# A helical minibinder against the chemotaxis protein CheW

The target is CheW from Alphaproteobacteria: MSAVEAQTEDWNENDGAAGVTTSDNQLLTFYLDQQIFGIPVKYIKDIFKSTEITKVPLAPLEVAGVVNLRGHIVTAIDLRQKLCISPPKDGLQAAMNIAVDVGEEMYSFIVDKVADVTMFSKKDFEDNPTTLDEKLKELSMGIYKLEGKLLIVLDVKKIINCAEKQ

The starting binder has this sequence: SSKSRKYLAALPRMLRLMRRGASREDFVRFFESLDDDELEWFDMLFDRIAGVTEQLAEIREIFREFRRRRGQ

Backbone model:
């Protein structure tokens, strides 16, 4: 049971709840510019280096195009554009892609670099501070405090909502 | 724009059918559900993406047959 009990102090031993909360608080962390973000590992299907992107006509700026992921065509979302973060100053050579799957819809999130998979304690999760940038508040679920900085937990479903029919 | 959101809502529906291994008839029904603006957009889309995989090339041919039968 160590994986289910990997939460830190104040761990709740209710069996059903532990499985769900473990999924939600195990995050893949990554960077856009100097800001660290996380998304729940439960959404993640693959991590891969940037590859050829085929432009989609008339797409909004946050849609970089489509990519061929091992025979699957997935929509690529430029997270810097989606979150209104300035483009990379150095023209970073190698962006990373995080393939996510939500309700049989697969997307690729383009990020600067991937960091780690980390388990966080649920009790440390906080609502977004009122001073957080409005776009980040809109597209995030909350934060974890790290040593001198905030880890922002993105809302995957809200990020892909740009493809939802009005 | 509202048109760009409309087109992007249709794309994941097609991609989902492709992932499921949907039949030719499923794609025909999908194209039947689209309005004229969406059909024109898919025409442009296939010009860009049909070469990316053999499956997309096949779906493009289903789309062309569908358009031809409707006199488009």
């Amino acid at each position: 049971m160590s994986a289910v009990e990997a939460q830190t102090e104040d761990w709740n031993e209710n069996d059903g709840a532990a499985g769900v909360t473990t999924s939600d608080n195990q995050l893949l962390t990554f960077y856009l510019d100097q800001q660290i973000f996380g998304i729940p590992v439960k959404y993640i299907k693959d991590i891969f280096k940037s590859t050829e992107i085929t432009k989609v006509p008339l797409a909004p700026l946050e849609v970089a195009g489509v990519v061929n992921l091992r025979g699957h065509i997935v929509t690529a979302i430029d997270l810097r554009q989606k979150l209104c973060i300035s483009p990379p100053k150095d023209g970073l050579q190698a962006a990373m892609n995080i393939a996510v799957d939500v309700g049989e819809e697969m997307y690729s999130f383009i990020v600067d670099k991937v960091a780690d998979v980390t388990m966080f304690s649920k009790k440390d999760f906080e609502d977004n501070p009122t001073t957080l940038d409005e776009k980040l508040k809109e597209l995030s679920m909350g934060i974890y405090k790290l040593e001198g900085k905030l880890l922002i937990v993105l809302d995957v479903k809200k990020i892909i909502n740009c493809a939802e029919k009005q | 724009s509202s048109k760009s959101r409309k087109y992007l809502a249709a794309l994941p529906r097609m991609l989902r059918l492709m992932r499921r291994g949907a039949s030719r008839e499923d794609f025909v029904r999908f194209f039947e559900s689209l309005d004229d603006d969406e059909l024109e957009w898919f025409d442009m889309l296939f010009d860009r993406i049909a070469g990316v995989t053999e499956q997309l090339a096949e779906i493009r041919e289903i789309f062309r047959e569908f358009r031809r039968r409707r006199g488009q």

The site has a largely nonpolar stretch running from target V56 through P57, L58 and P60 to V63, a strand surface around target N68 and I73, and an acidic patch made of target D101, E104 and E105. Binder helix 1 spans all three, with Y7 and L8 on the nonpolar stretch, L15 on the strand surface, and R16, R19 and R20 at the acidic patch. Helix 3 lays W41, M44, L45 and R48 around target P57, while binder V52, T53 and L56 gather at target I73.

All structures here are computed, and every change in binding comes from a model's assessment of the interface, with nothing measured. Each round makes its swaps on the running best.

## Helix 1 at the acidic patch

Round 1. Once L15I/R19V/R20H is made, the predicted interaction is severely undermined. Binder L15 had rested on target I73, while R19 and R20 formed salt bridges with target D101 and E104. The model cannot place the variant reliably. Losing positive charge opposite an acidic patch is a plausible cause, though the swaps are not separated.

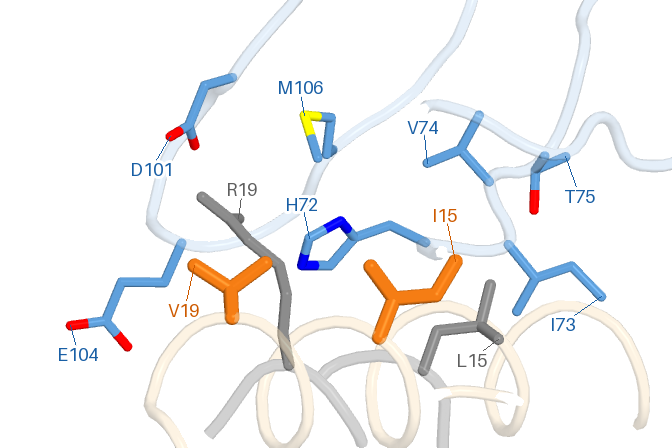
R19V and L15I near target I73, D101 and E104, with old side chains gray, new ones orange and target residues blue. Dashes in these pictures mark polar contacts in a single prediction; the text follows the consensus of the predictions, so the two can differ.

Round 2. After R16E/R19K/E38K, the binder is expected to bind far more loosely, again with no dependable placement. R16E puts an acid where arginine lay against target E104, which may cause repulsion. R19K keeps the charge but has less reach toward target D101, and binder E38 had no lasting contact.

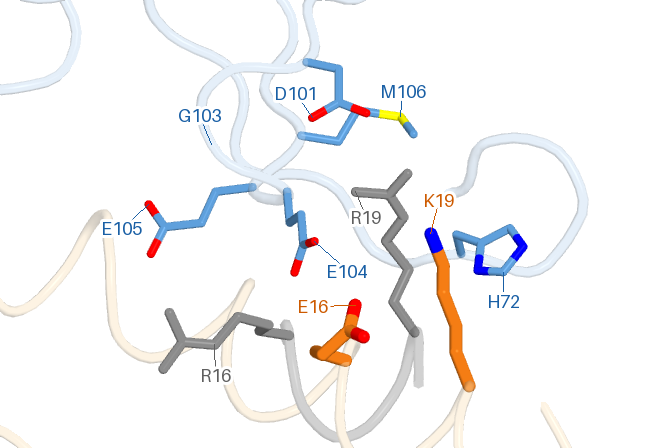
R19K and R16E beside target D101, E104 and E105.

## Helices 3 and 4 and their neighbors

Round 3. Let's talk about R64E. It is predicted to hurt binding badly, leaving the complex uncertain. Binder R64, on helix 4, had no consistent contact with the target, so contacts do not explain the loss.

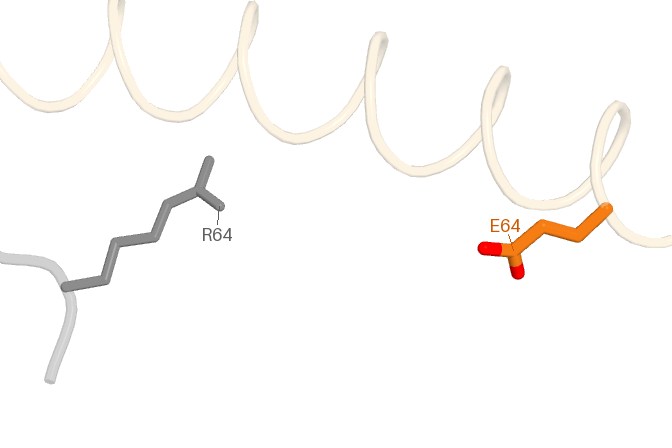
R64E with the variant laid onto the earlier design's pose, and no target residue near enough to draw.

Round 4. After R16H/E38W/L45W, the predicted affinity is much lower, and no trustworthy arrangement emerges. Binder L45 had fitted against target V56 and P57, where tryptophan may be too bulky. R16H also gives up most of a positive charge beside target E104, and E38W changes a position outside the interface, so the blame cannot be assigned.

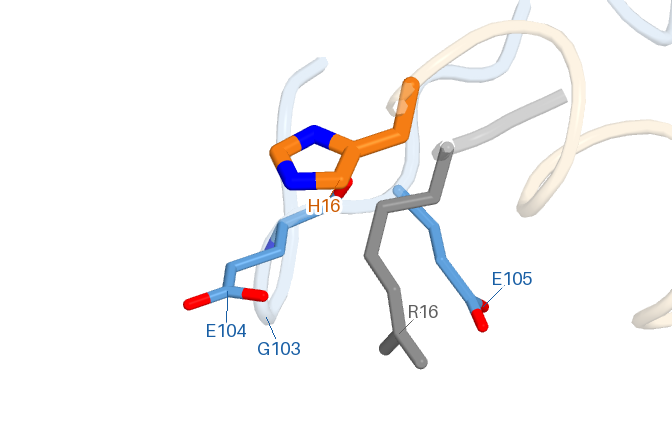
R16H next to target G103, E104 and E105.

Round 5. Once R48V is made, the modelled interaction is greatly weakened. The long arginine lay against target P57, whereas valine only grazes target T54, K55 and P57. Binder R19 picks up target H72, but W41 loses its packing with target P57, and V52 its packing with target N68 and I73. This suggests that helix 3 sits less snugly.

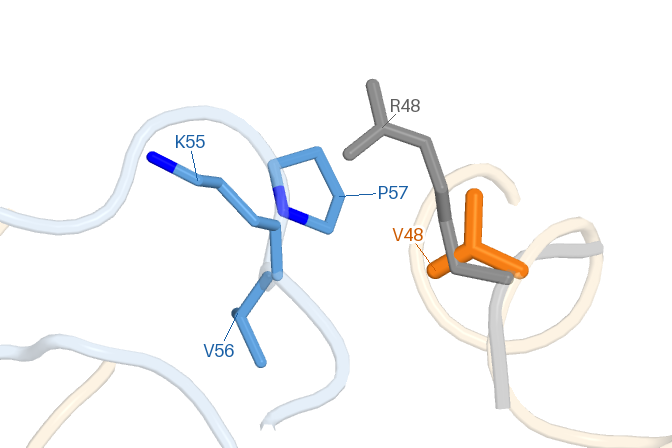
R48V alongside target K55, V56 and P57.

Round 6. After E61G, the binder is predicted to bind much more loosely, and its position becomes uncertain. Binder E61 had no regular target partner. Glycine may destabilize helix 4, but the contacts offer no explanation.

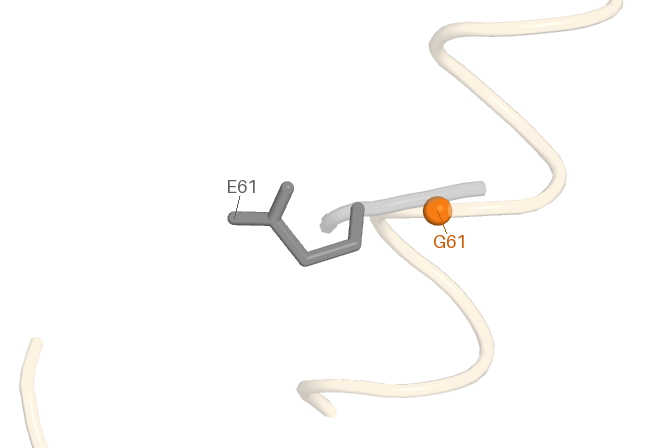
E61G, with no target residue close enough to show.

Round 7. Let's talk about L11M/R48V/L56A. It is predicted to help binding, and all three swaps enter the running best. Binder M11 settles against target V56, which leucine only brushed, and V48 now rests on target T54. A56 largely withdraws from target I73, binder I49 moves onto that residue, and binder V52 and T53 gain contacts with target N68.

R48V alone was costly, so its effect evidently depends on the other swaps. Perhaps the smaller side chains together let helix 3 seat differently.

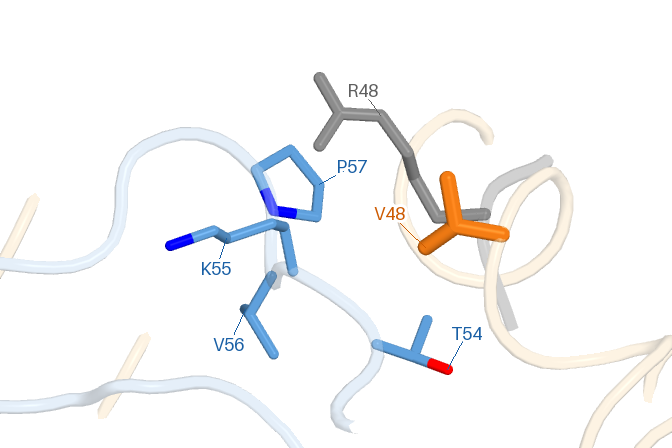
R48V with target T54, K55, V56 and P57.

## The nonpolar stretch and the strand surface

Round 8. After R5Y/A10K/V52M, the predicted affinity is higher, and this trio is carried forward. Binder R5 scarcely reached target E164, but tyrosine lies across target P60, E62 and C162 to E164, and hydrogen bonds to E62. Binder M52 keeps valine's contacts with target T54, N68 and I73 and extends to V66 and V67, as suits a long, flexible nonpolar side chain. K10 stays clear of the target. Either of the enlarged contacts could account for the gain.

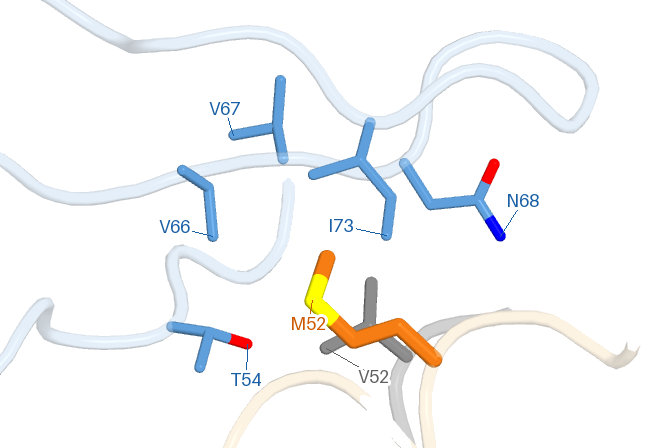
V52M among target T54, V66, V67, N68 and I73.

Round 9. Once Y5D/R16Y/V48R is made, the predicted interaction is roughly preserved, and the running best stands. Aspartate gives up all of binder Y5's contacts. Y16 still leans on target E104 but lacks the salt bridge arginine had formed with E105. The restored R48 returns to target P57 and hydrogen bonds to the backbone of target K55. Gains may be offsetting losses, but neither Y5 nor R16 appears indispensable.

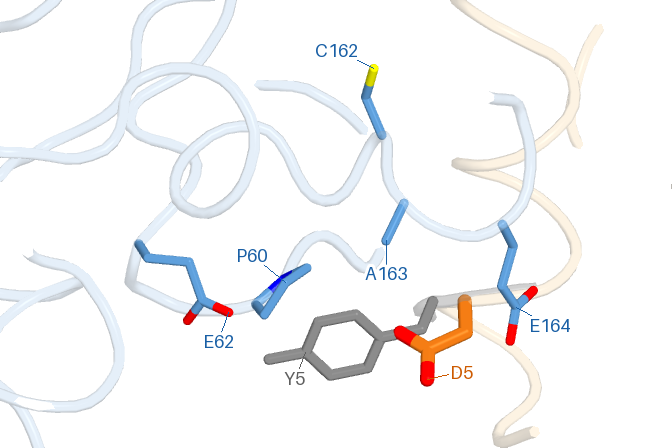
Y5D near target P60, E62, C162 and E164.

Round 10. After L8I/R16K/A56V, the binder is expected to bind about as before, so the swaps are not kept. Binder I8 holds target P60 and V63 but loses C162, and K16 stays against target E104 without bridging to E105. Binder V56 reaches target I73 as binder I49 lets go of it, which looks like an even trade.

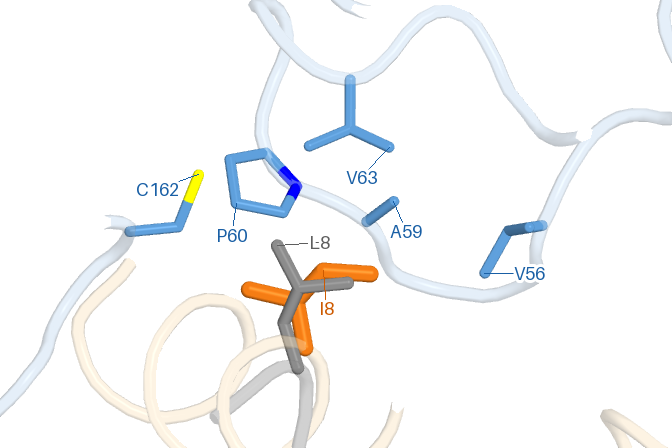
L8I facing target P60, V63 and C162.

## Along helix 1 and across to helix 3

Round 11. Let's talk about M11Q. It is predicted to hurt binding. Methionine lay against target T75, and glutamine hydrogen bonds to it instead. With target V56 and V66 close by, the likely lesson is that one hydrogen bond does not repay putting a polar group in a greasy spot.

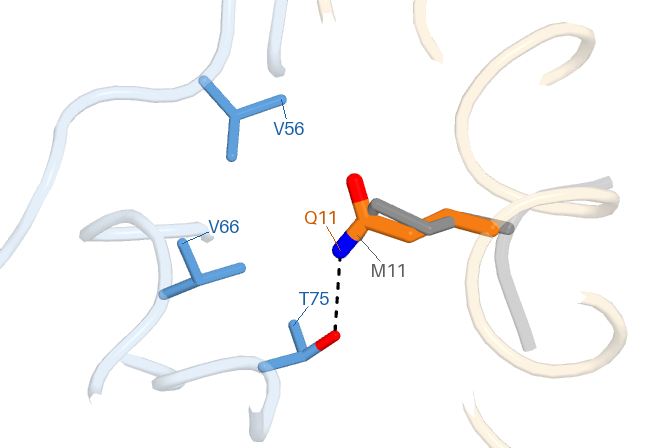
M11Q amid target V56, V66 and T75.

Round 12. After Y5E/M11Y/M52V, the computed affinity is far lower. Binder E5 loses the tyrosine's contacts, V52 no longer reaches target V66 and V67, and Y11 both touches and hydrogen bonds to target T75. Since an acid at position 5 was tolerated in round 9, suspicion falls more on positions 11 and 52, although neither is isolated here.

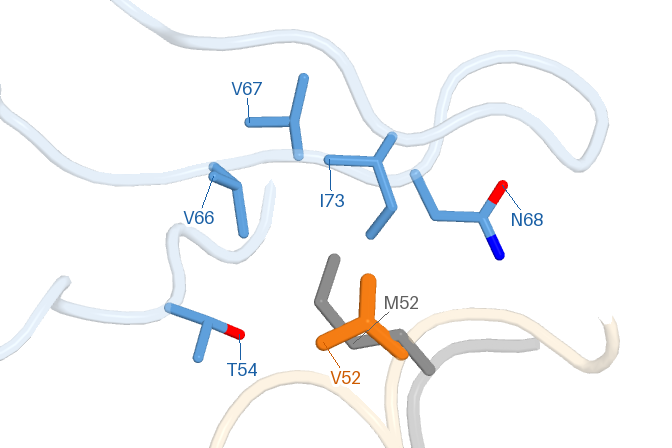
M52V opposite target T54, V66, V67, N68 and I73.

Round 13. Once Y7I/L8I/R19F is made, the predicted interaction is undermined. Binder I7 fails to reach target L58, and I8 retains only target P60. F19 lies on target H72 and M106 but cannot pair with D101, and binder R20's salt bridge to target E104 also goes. The lost charge pairs are a reasonable suspect, along with the thinner packing.

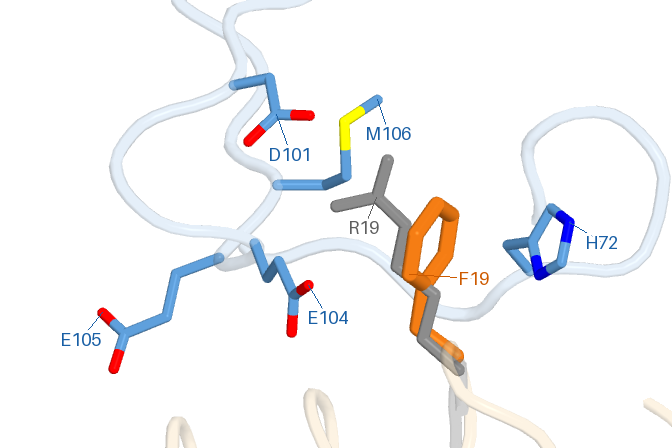
R19F near target H72, D101, E104 and M106.

Round 14. After P12T, the binder is predicted to bind more tightly, and the swap joins the running best. Threonine touches target E105 just as proline did. The contact changes lie elsewhere: binder M11 shifts from target T75 to V56 and V66, and R19 trades its hydrogen bond to the target E104 backbone for contact with M106. Proline lacks the backbone NH that a helix needs, so replacing it may let helix 1 settle better.

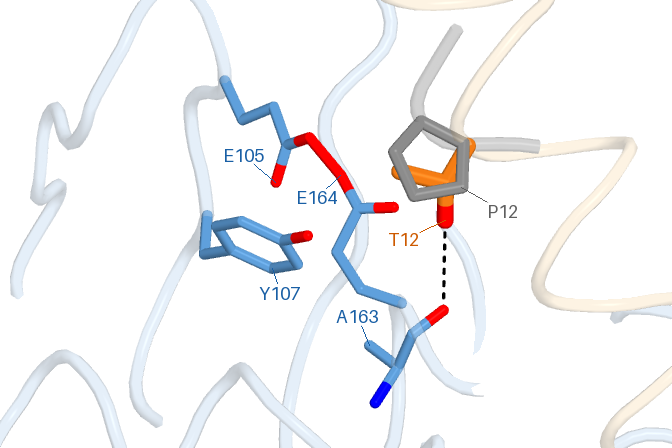
P12T beside target E105, Y107, A163 and E164.

Round 15. Let's talk about S4M. It makes little difference to predicted binding and is left behind. Methionine meets target A59 and P60, as serine does, so the extra length finds no new partner.

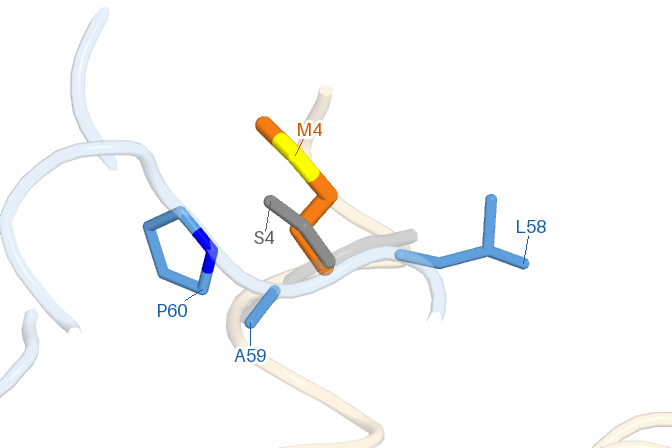
S4M by target L58, A59 and P60.

Round 16. After L8I/M11K/L15I, the predicted affinity is much lower. Binder K11 exchanges packing against target V56 and V66 for a hydrogen bond to T75, and I15 only skims target I73. Binder I8 actually adds contacts with target A59 and C162. A charge in the nonpolar spot at position 11 is the likeliest problem, consistent with round 11, though the other swaps may contribute.

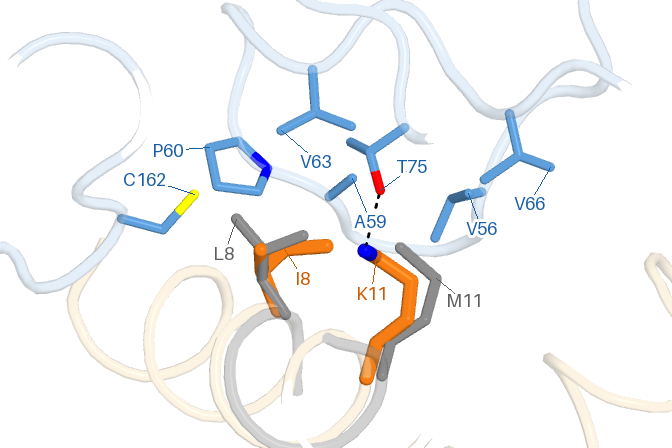
L8I and M11K with target V56, P60, V63, V66 and T75.

Round 17. Once L15Q is made, the modelled interaction stays about level with the running best, which is retained. Leucine's nonpolar contact with target I73 gives way to hydrogen bonds with the I73 backbone and with target T75. Glutamine fares better here than at position 11, perhaps because its amide is more fully satisfied.

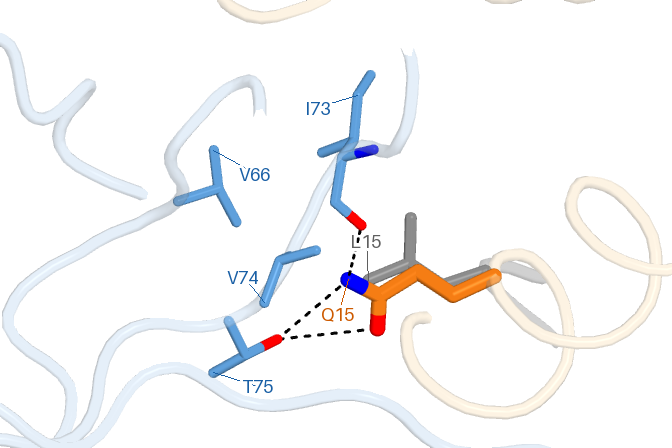
L15Q next to target I73, V74 and T75.

Round 18. After Y5T/L45F/T53I, the binder is expected to bind far more loosely, and the model finds no convincing fit. Binder Y5 had engaged target P60 and E62, L45 lightly touched target V56 and P57, and T53 sat against target G71 and I73. As in round 4, an aromatic ring at position 45 accompanies a large loss, which hints at crowding without establishing it.

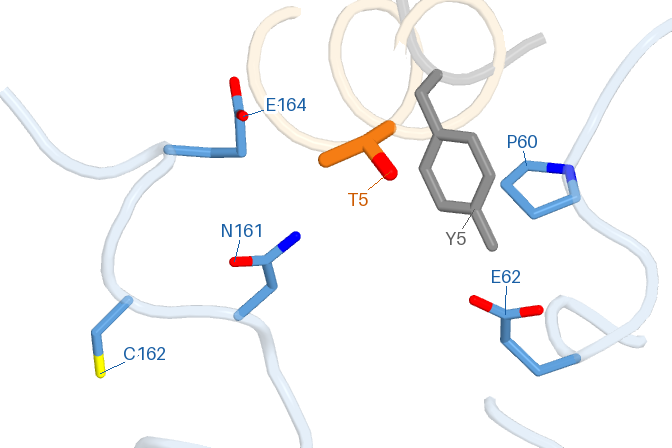
Y5T near target P60, E62, C162 and E164.

Round 19. Let's talk about Y7N/K10A/M44L. It leaves predicted binding essentially unchanged and is not adopted. Binder N7 loses target L58, position 10 remains out of contact, and L44 takes over methionine's place on target P57. The tyrosine at position 7 therefore seems dispensable, at least in this combination.

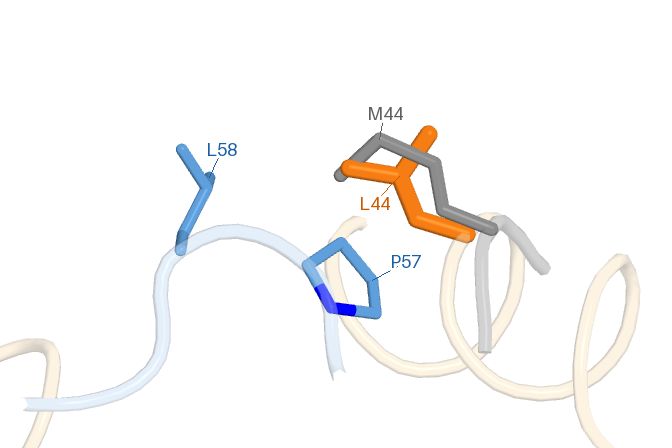
M44L beside target P57 and L58.

## The whole interface

The best design overall comes from round 14 and carries R5Y/A10K/L11M/P12T/R48V/V52M/L56A. Its interface is confidently modelled, and it is predicted to bind far better than the start.

Its sequence is: SSKSYKYLAKMTRMLRLMRRGASREDFVRFFESLDDDELEWFDMLFDVIAGMTEQAAEIREIFREFRRRRGQ

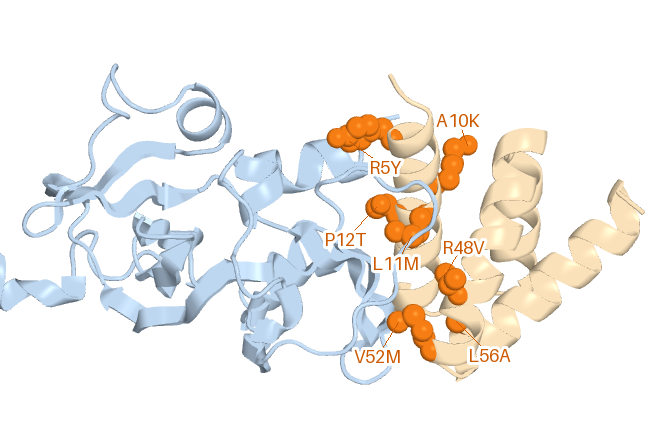
The final complex, with the target pale blue, the binder pale orange and side chains that differ from the start as orange spheres.

The predictions favor a nonpolar core with positive charge along one side. Binder L8, W41 and M44 cover the target's V56 to V63 stretch, with W41 also hydrogen bonding to the target P57 backbone. Methionines at binder positions 11 and 52 reach toward target V66, while I49, M52 and T53 surround target I73. At the acidic patch, the favored design keeps R19 and R20 paired with target D101 and E104, although neither arginine was changed alone. Within helix 1, threonine is preferred to proline at position 12.

There appears to be more freedom at binder positions 4, 5, 7, 10 and 16. Position 44 seems to accept leucine, and position 15 accepts either leucine or a hydrogen-bonding glutamine. Valine at position 48 is favored only in company, here with M11 and A56.

The predictions argue against polar or charged side chains at position 11 and, less directly, against replacing R19 or putting an aromatic ring at 45. They also favor leaving binder E61 and R64 alone, since residues with no lasting target contact can still matter greatly to the modelled complex.